Target, the archaeal signal recognition particle 19 kDa protein: MRITLYSEYFNEKNSRRLGRKINQKAAKNFTNEKLESILRDLKINFSTRKGAYPRTFYNESVIYDIESEIRKSSLIKIIERRLS

Starting antibody Fv (chains H: and L:, each numbered sequentially; target residues carry no prefix): VH: EVQLQESGPSLVKPSQTLSLTCSVTGDSVTSRSWSWIRKFPGNKLEYMGYISSSGNSVYHPSLKSRISITRDTSKNQHYLQLSSVTTEDTATYYCANLSRDYWGEGTLVTVSA VL: DIVLTQSPATLSVTPGDSVSLSCRASQSIMDILHWYQQKSHESPRLLIKYASTLESGIPSRFSGSGSGTDFTLSINSVETEDFGMYFCQQTFGWPRTFGGGTKLEIK

Predicted starting complex, target first:
Amino acid sequence: MRITLYSEYFNEKNSRRLGRKINQKAAKNFTNEKLESILRDLKINFSTRKGAYPRTFYNESVIYDIESEIRKSSLIKIIERRLS
Amino acid sequence: EVQLQESGPSLVKPSQTLSLTCSVTGDSVTSRSWSWIRKFPGNKLEYMGYISSSGNSVYHPSLKSRISITRDTSKNQHYLQLSSVTTEDTATYYCANLSRDYWGEGTLVTVSA
Amino acid sequence: DIVLTQSPATLSVTPGDSVSLSCRASQSIMDILHWYQQKSHESPRLLIKYASTLESGIPSRFSGSGSGTDFTLSINSVETEDFGMYFCQQTFGWPRTFGGGTKLEIK
């Protein structure tokens, strides 16, 4: 199945209302490089593209286009656990 | 309606390459990832690897040196090749997409002198 | 590799009995465990995904529970068509792995 992840899901400075989908302790450890490493370790195919998050136009965001057997909510929880 | 069908030889000699074809109908071979799973005598299942919708293959670490999963988009088929087989490779081989619960019928391959 | 250990290896039961099948993971896999049934001369069939979610078209007598390392498939009032092999599978990590299976057979 195709899944889209936004780097904003993992940004410690976002509230959950603003799009953060993992706990703040795990988000503290987030980098795009760590997420890409986690996906590679799980043998999950992905590509990246640049995005602009509306509330942080001067900050670049990364969009992950992912092909996964694992549903999006579960994949986000795996990422959260590995960042913790 | 999606259907998967394995085909290939039922008997392979040790040291040869096992080659199987999975024919896909009712879906495109490029629309999903496609996996190979085998079931050994004694009912042990092994997830051998997959080919992604973009054509990238990922393999079980224990098989990486002798496995190849490829596809032919014009024939709507994907393939398993397993080189340097031994009697321990005797199994029923399935092609599948596990997220949609699509399975072929399976084909028994016996490796014997 | 993440090892899944299923027990018992064989369950002999009479139709109408209720049974529980165990799957234990060598490390926490959260709820990312799936249950398959394979009857004689058939391909595997998905019953339960993500520990407890019943797949569409599967009878409600099947249920799953557990999280972390300890998982259970329950069959309430076994029917004659339920005899066969049952496998758990994890997709939490790579490689994907299956348990050794439980054979459900008629007593």

Every structure, and every verdict on whether binding rose, fell or held, was computed rather than measured.

## Design 1

With H:R32E, L:I32V, L:T91M and L:W94F, predicted binding persisted essentially unchanged from the starting design. In CDR-L3, methionine reached E69 where threonine had only grazed I70, and phenylalanine took over tryptophan's contact with K43. The shorter valine in CDR-L1 loosened the packing on helix residues S74 and I78, while H:32 stayed marginal. Gains and losses may have cancelled, and the starting sequence remained the working design.

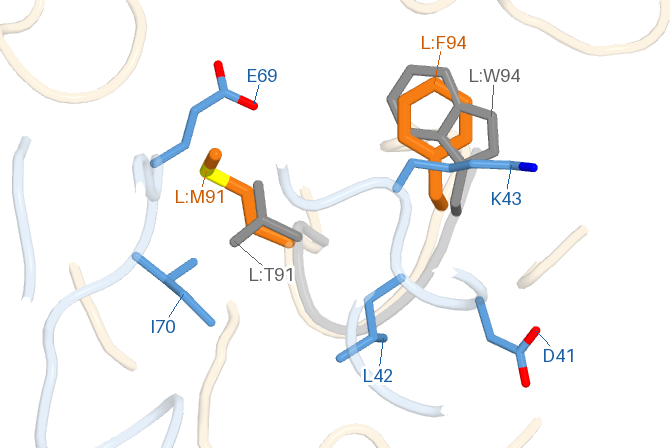
L:W94F and L:T91M near K43, E69 and I70, with old side chains gray, new ones orange and target residues blue. Here and below, any dashes link polar atoms that lie close in one sampled model; a bond that most other predictions lack is treated as absent in the text.

## Design 2

By the model's reckoning, the variant with H:R32N, H:N56I, L:Y50E and L:W94Y was a far weaker binder than the working design. It had no reliable pose, so the cause was uncertain. Isoleucine could not reproduce the hydrogen bond from H:N56 to N45, and glutamate lacked the ring with which L:Y50, in CDR-L2, had covered R71 and S74.

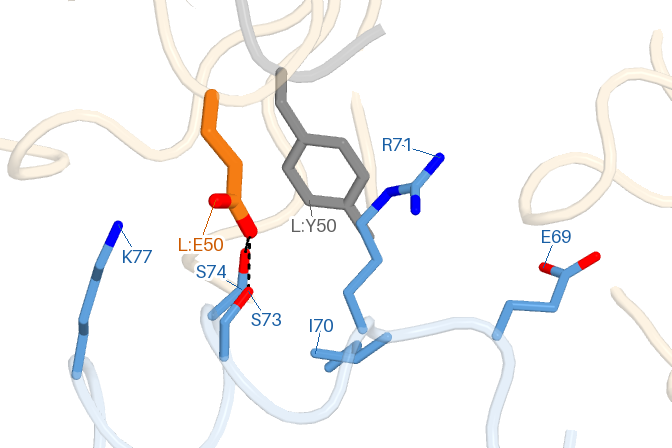
L:Y50E near R71 and S74.

## Design 3

Carrying H:R32K, H:Y50F, L:I29K and L:G93R, the binder was predicted to interact far more weakly. No convincing complex emerged. H:Y50 in CDR-H2 had hydrogen-bonded to N45 and the K43 backbone, and phenylalanine lacked its hydroxyl. The other three positions had made little contact, but their new side chains could also have contributed.

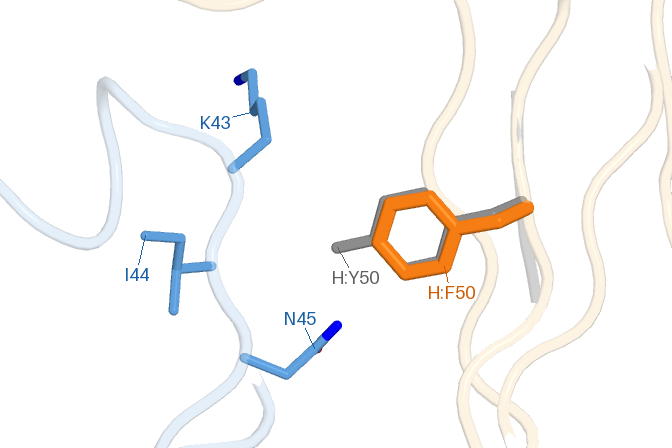
H:Y50F laid onto the earlier pose, beside K43, I44 and N45.

## Design 4

When H:S33A and L:T91L were introduced, predicted binding improved. Leucine packed against loop residues E69 and I70, where threonine had hardly reached, plausibly filling space with nonpolar surface. H:33 in CDR-H1 bonded to E67 through its backbone, so alanine preserved that contact. Despite losing the salt bridge from L:D31 to R71, this became the working design.

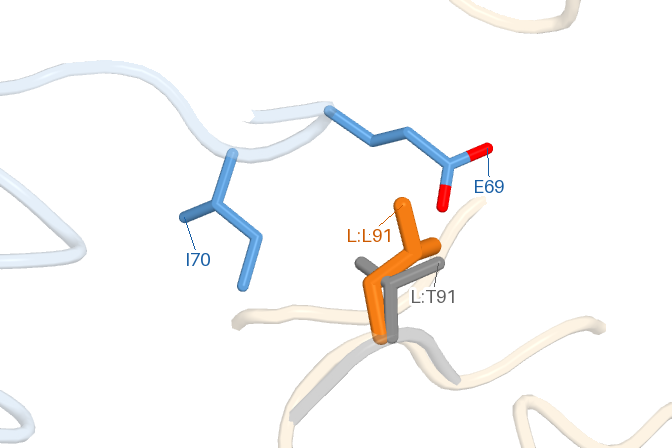
L:T91L beside E69 and I70.

## Design 5

With H:S52E included, the binder was expected to underperform the working design. Serine had rested against N45 from CDR-H2. Glutamate added a hydrogen bond there but brought its negative charge close to E67, and the bonds from H:Y50 and H:N56 to the K43–N45 loop disappeared. Repulsion and disruption of its neighbours probably outweighed the new bond.

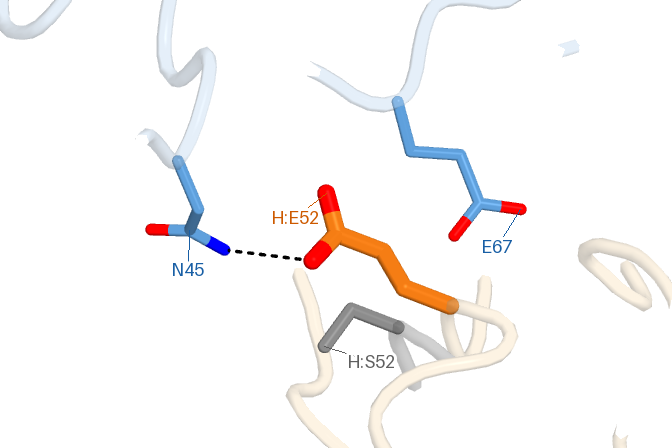
H:S52E beside N45 and E67.

## Design 6

For H:S52I, H:S53A, H:S99N and L:S28D, predicted binding deteriorated. Alanine gave up the hydrogen bonds from H:S53 to strand residues R2 and E67. Isoleucine packed on N45 and E67, but H:Y50 and H:N56 again lost their bonds to N45. In CDR-L1, aspartate turned a hydrogen bond with R81 into a salt bridge, apparently too little compensation. H:99 remained peripheral.

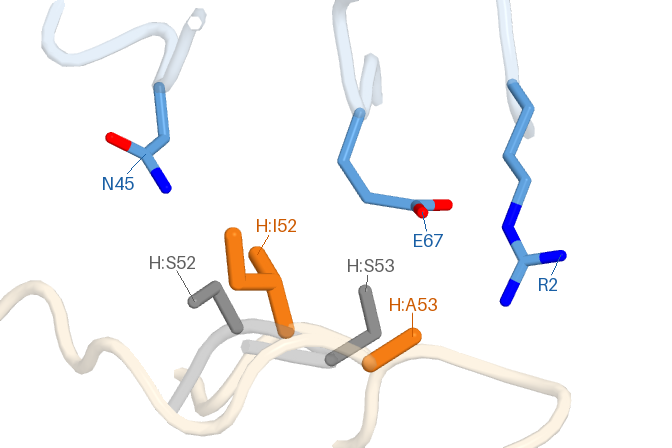
H:S52I and H:S53A near R2, N45 and E67.

## Design 7

The model rated the combination of H:S52G, L:I32Y, L:Y50F and L:L91N a much weaker binder. It could not be placed with confidence. Three substitutions altered neighbouring light-chain contacts: a bulky ring replaced the isoleucine against S74 and I78, L:50 lost the hydroxyl available to the R71 backbone, and L:91 turned polar. Their effects could not be separated from that of the glycine.

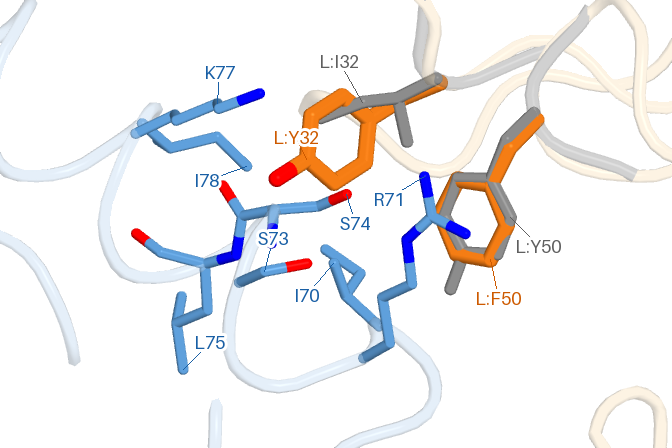
L:I32Y and L:Y50F laid onto the earlier pose, near R71, S74 and I78.

## Design 8

Bearing H:A33K, H:S52V, L:S28D and L:R96Y, the binder formed a weaker modelled interaction. Lysine supplied a salt bridge to E69 as L:96 in CDR-L3 traded its own for tyrosine packing, and aspartate again paired with R81. However, framework residue H:Y47 lost its bond to E69, and H:N56 its bond to N45. The larger valine at H:52 may have disturbed the latter.

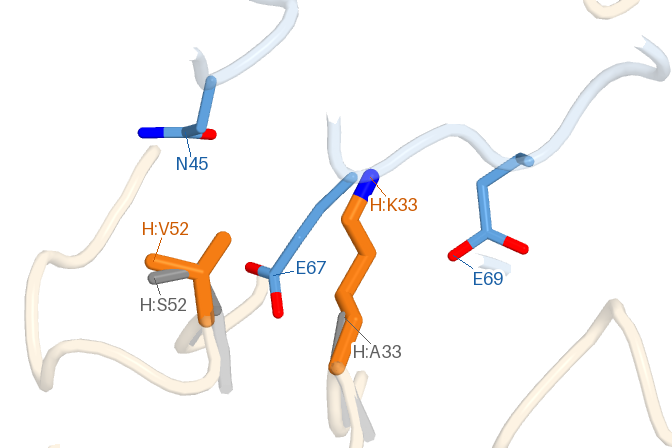
H:A33K and H:S52V near N45, E67 and E69.

## Design 9

Once L:I32L and L:Y50Q were introduced, predicted binding weakened sharply. No dependable pose remained. Both original residues had packed on S74, with isoleucine also meeting I78 and tyrosine R71. Leucine kept the size but moved the branch point, and glutamine removed the aromatic face, suggesting that this patch was sensitive to shape.

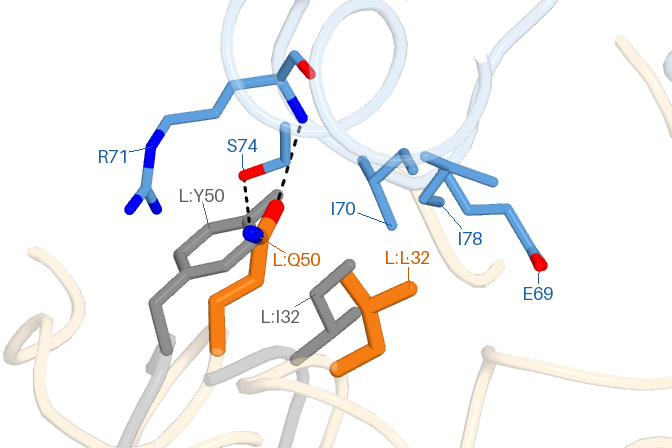
L:Y50Q and L:I32L near R71, S74 and I78.

## Design 10

With H:V58P, L:I32F, L:Y50F and L:G93F present, the binder was predicted to fall far behind the working design. Its placement was again unresolved. Phenylalanine may have crowded the helix at L:32, and at L:50 it could offer no side-chain hydrogen bond to R71. Proline also replaced a CDR-H2 valine that had packed on K43.

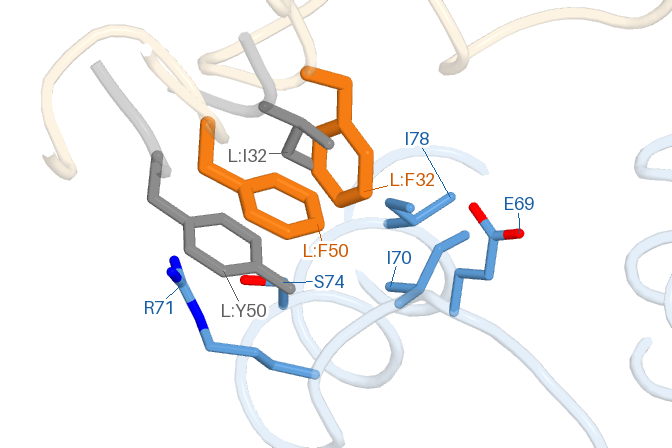
L:I32F and L:Y50F near R71, S74 and I78.

## Design 11

For H:Y50R alone, computed binding improved. Arginine kept tyrosine's hydrogen bond to the K43 backbone and, while giving up N45, packed on E69 and formed a salt bridge with it. A long, positive hydrogen-bond donor seemed to suit this spot between a backbone carbonyl and an acid. L:D31 regained R71, although H:A33 lost its bond to E67. This became the working design.

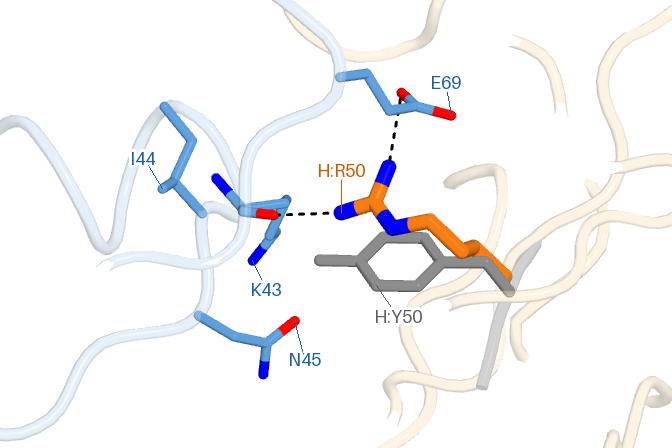
H:Y50R near K43, N45 and E69.

## Design 12

In the model, H:L98K, L:Y50N, L:T53D and L:F92M together made a far weaker binder. Asparagine still touched R71 but lost tyrosine's bond to its backbone. Lysine in CDR-H3 reached E67 and E69, while H:R50 and H:Y47 lost their hold on E69. Aspartate gained a salt bridge to R71 and methionine kept the I78 contact, yet neither apparently offset the losses.

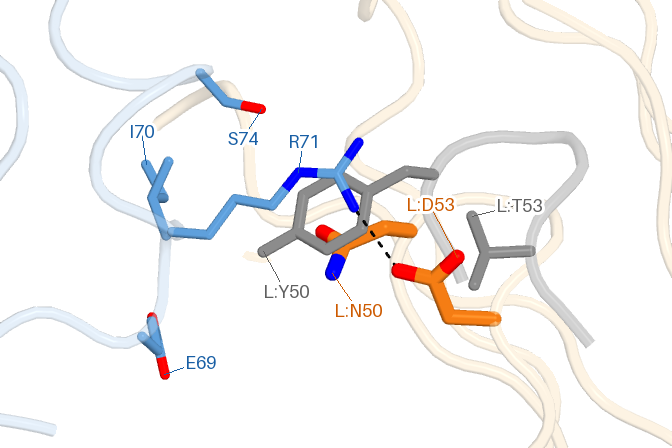
L:Y50N and L:T53D near R71 and S74.

## Design 13

Carrying H:S52L, H:S99D, L:L91S and L:W94F, the binder had a much weaker predicted interaction. Serine surrendered most of leucine's packing on E69 and I70, and phenylalanine retained K43 but not tryptophan's contact with L42. H:L52 added bulk against E67, H:D99 made almost no contact, and H:Y47 lost its bond to E69. Thinner CDR-L3 packing was one likely contributor.

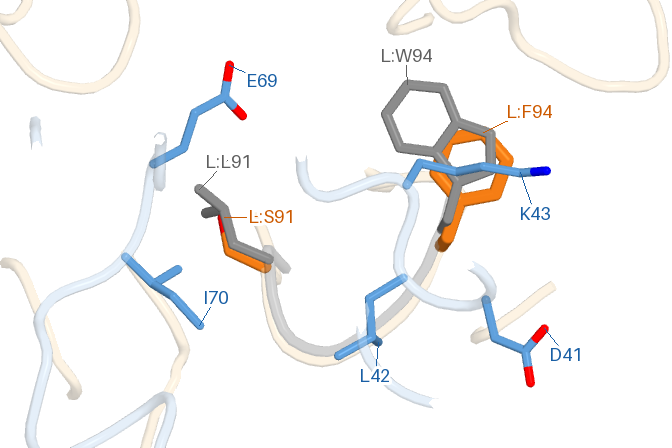
L:W94F and L:L91S near L42, K43, E69 and I70.

## Design 14

When H:S31N, H:R32E, H:S99E and L:I32F were introduced, predicted binding dropped steeply. The model found no trustworthy pose. A ring at L:32 could again have crowded S74 and I78, and glutamate at H:99 put an acid where serine had brushed E69. H:S31 had bonded to R2 through its backbone, which asparagine could in principle also do.

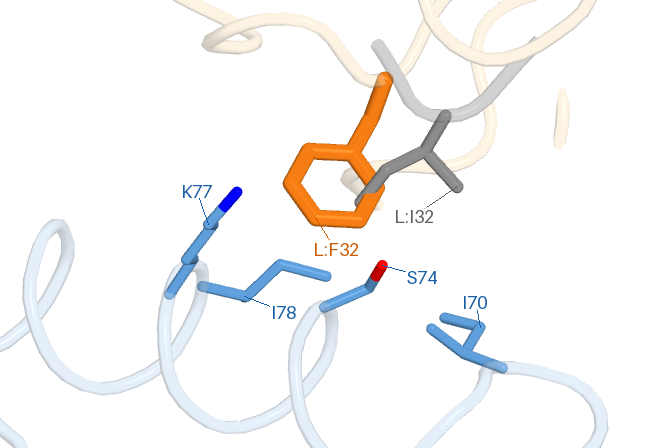
L:I32F near S74 and I78.

## Design 15

With only L:L91N added, the binder was expected to trail the working design. Asparagine still packed on I70 but no longer on E69, and the H:Y47 bond to E69 and the H:S52 contact with N45 vanished. Since the two side chains are similar in size, the result suggested that leucine's nonpolar character mattered.

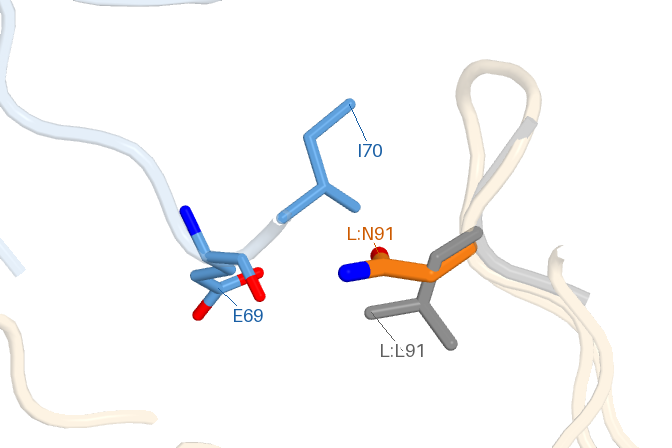
L:L91N beside E69 and I70.

## Design 16

For H:S52G, H:S57T, L:G93T and L:R96Y, predicted binding improved. Threonine at L:93, where glycine had barely met L42, hydrogen-bonded to helix residue R82. Tyrosine packed on E69 in place of arginine's salt bridge. Glycine at H:52 gave up its contact with N45, and H:N56 now packed there, while H:T57 made no lasting contact.

H:R50 and H:Y47 also lost their interactions with E69, so salt bridges to that residue appeared dispensable here. No single substitution could be credited, and all four passed into the working design.

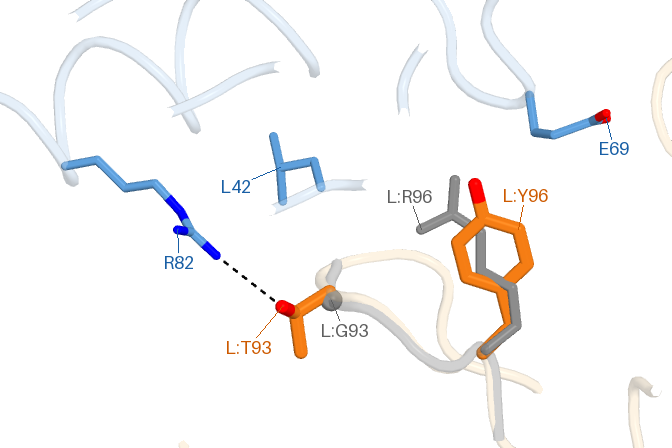
L:R96Y and L:G93T near L42, E69 and R82.

## Design 17

By the model's estimate, L:L91G gave a weaker binder. Without a side chain, the position left E69 and scarcely reached I70. Contacts from L:F92 to R81, L:T93 to R82 and H:N56 to N45 were lost too, suggesting that leucine helped seat the surrounding interface.

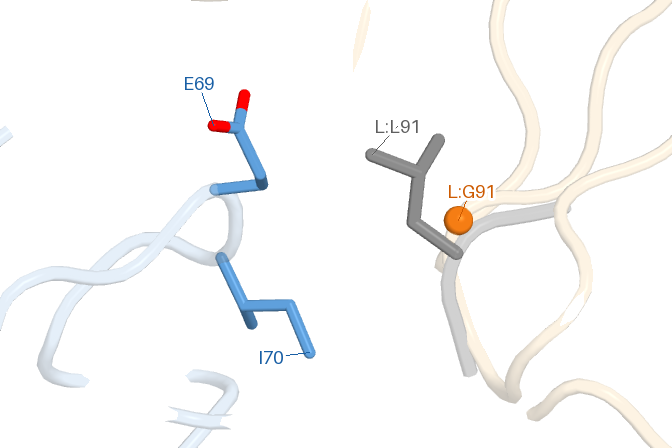
L:L91G beside E69 and I70.

## Design 18

Carrying H:S54G, the binder roughly matched the working design in predicted strength. Glycine removed a CDR-H2 hydrogen bond to N45, and L:L91 slipped off E69. The contacts did not explain why this cost so little, and the substitution was not kept.

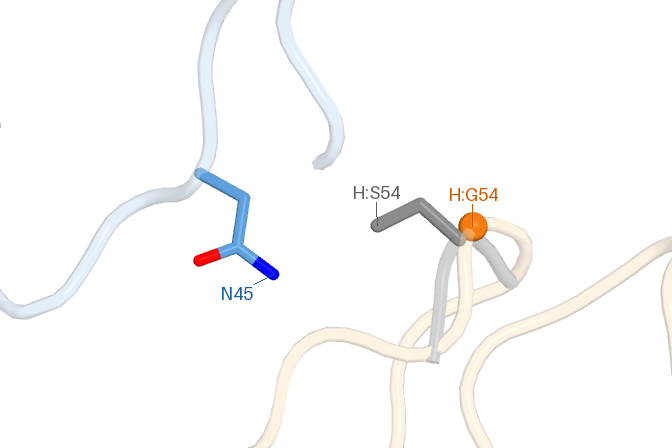
H:S54G beside N45.

## What the target wants

Design 16 was the best overall, with a confidently modelled interface and far stronger predicted binding than the start. It carried H:S33A, H:Y50R, H:S52G, H:S57T, L:T91L, L:G93T and L:R96Y.

Final sequence: VH: EVQLQESGPSLVKPSQTLSLTCSVTGDSVTSRAWSWIRKFPGNKLEYMGRIGSSGNTVYHPSLKSRISITRDTSKNQHYLQLSSVTTEDTATYYCANLSRDYWGEGTLVTVSA VL: DIVLTQSPATLSVTPGDSVSLSCRASQSIMDILHWYQQKSHESPRLLIKYASTLESGIPSRFSGSGSGTDFTLSINSVETEDFGMYFCQQLFTWPYTFGGGTKLEIK

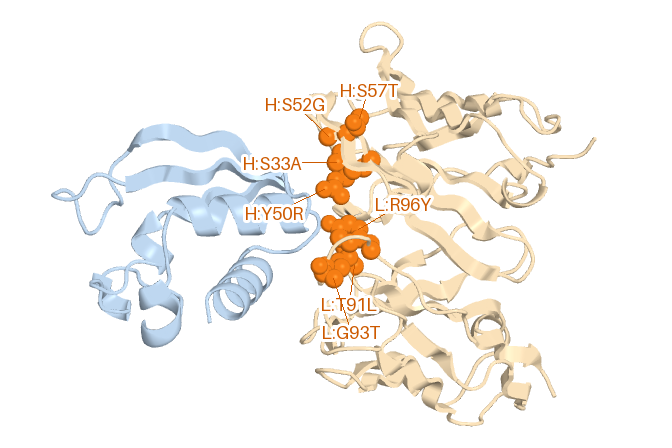
The final complex, with the target pale blue, the binder pale orange and side chains that differ from the start as orange spheres.

The predictions favored leucine at L:91 against E69 and I70, and arginine at H:50 reaching the K43 backbone. These preferences had the firmest support, from single substitutions. Around them, the best design used polar H:S53 and H:N56 to bond with E67 and N45, H:V58 and L:W94 to pack on K43, and L:Y96 to cover E69. Along the S74–R82 helix, it combined nonpolar L:M30, L:I32 and L:F92 with hydroxyl groups from L:S28 and L:T93 for R81 and R82.

The predictions also favored keeping tyrosine at L:50 against R71, a compact branched residue at L:32, and serine or glycine at H:52. Every design that replaced L:Y50 or put a ring at L:32 fared far worse, although none tested those changes alone. They argued against small or polar residues at L:91 and against acidic or bulky ones at H:52, near E67. Added salt bridges were a poor guide, since several came with lost hydrogen bonds and weaker predicted binding.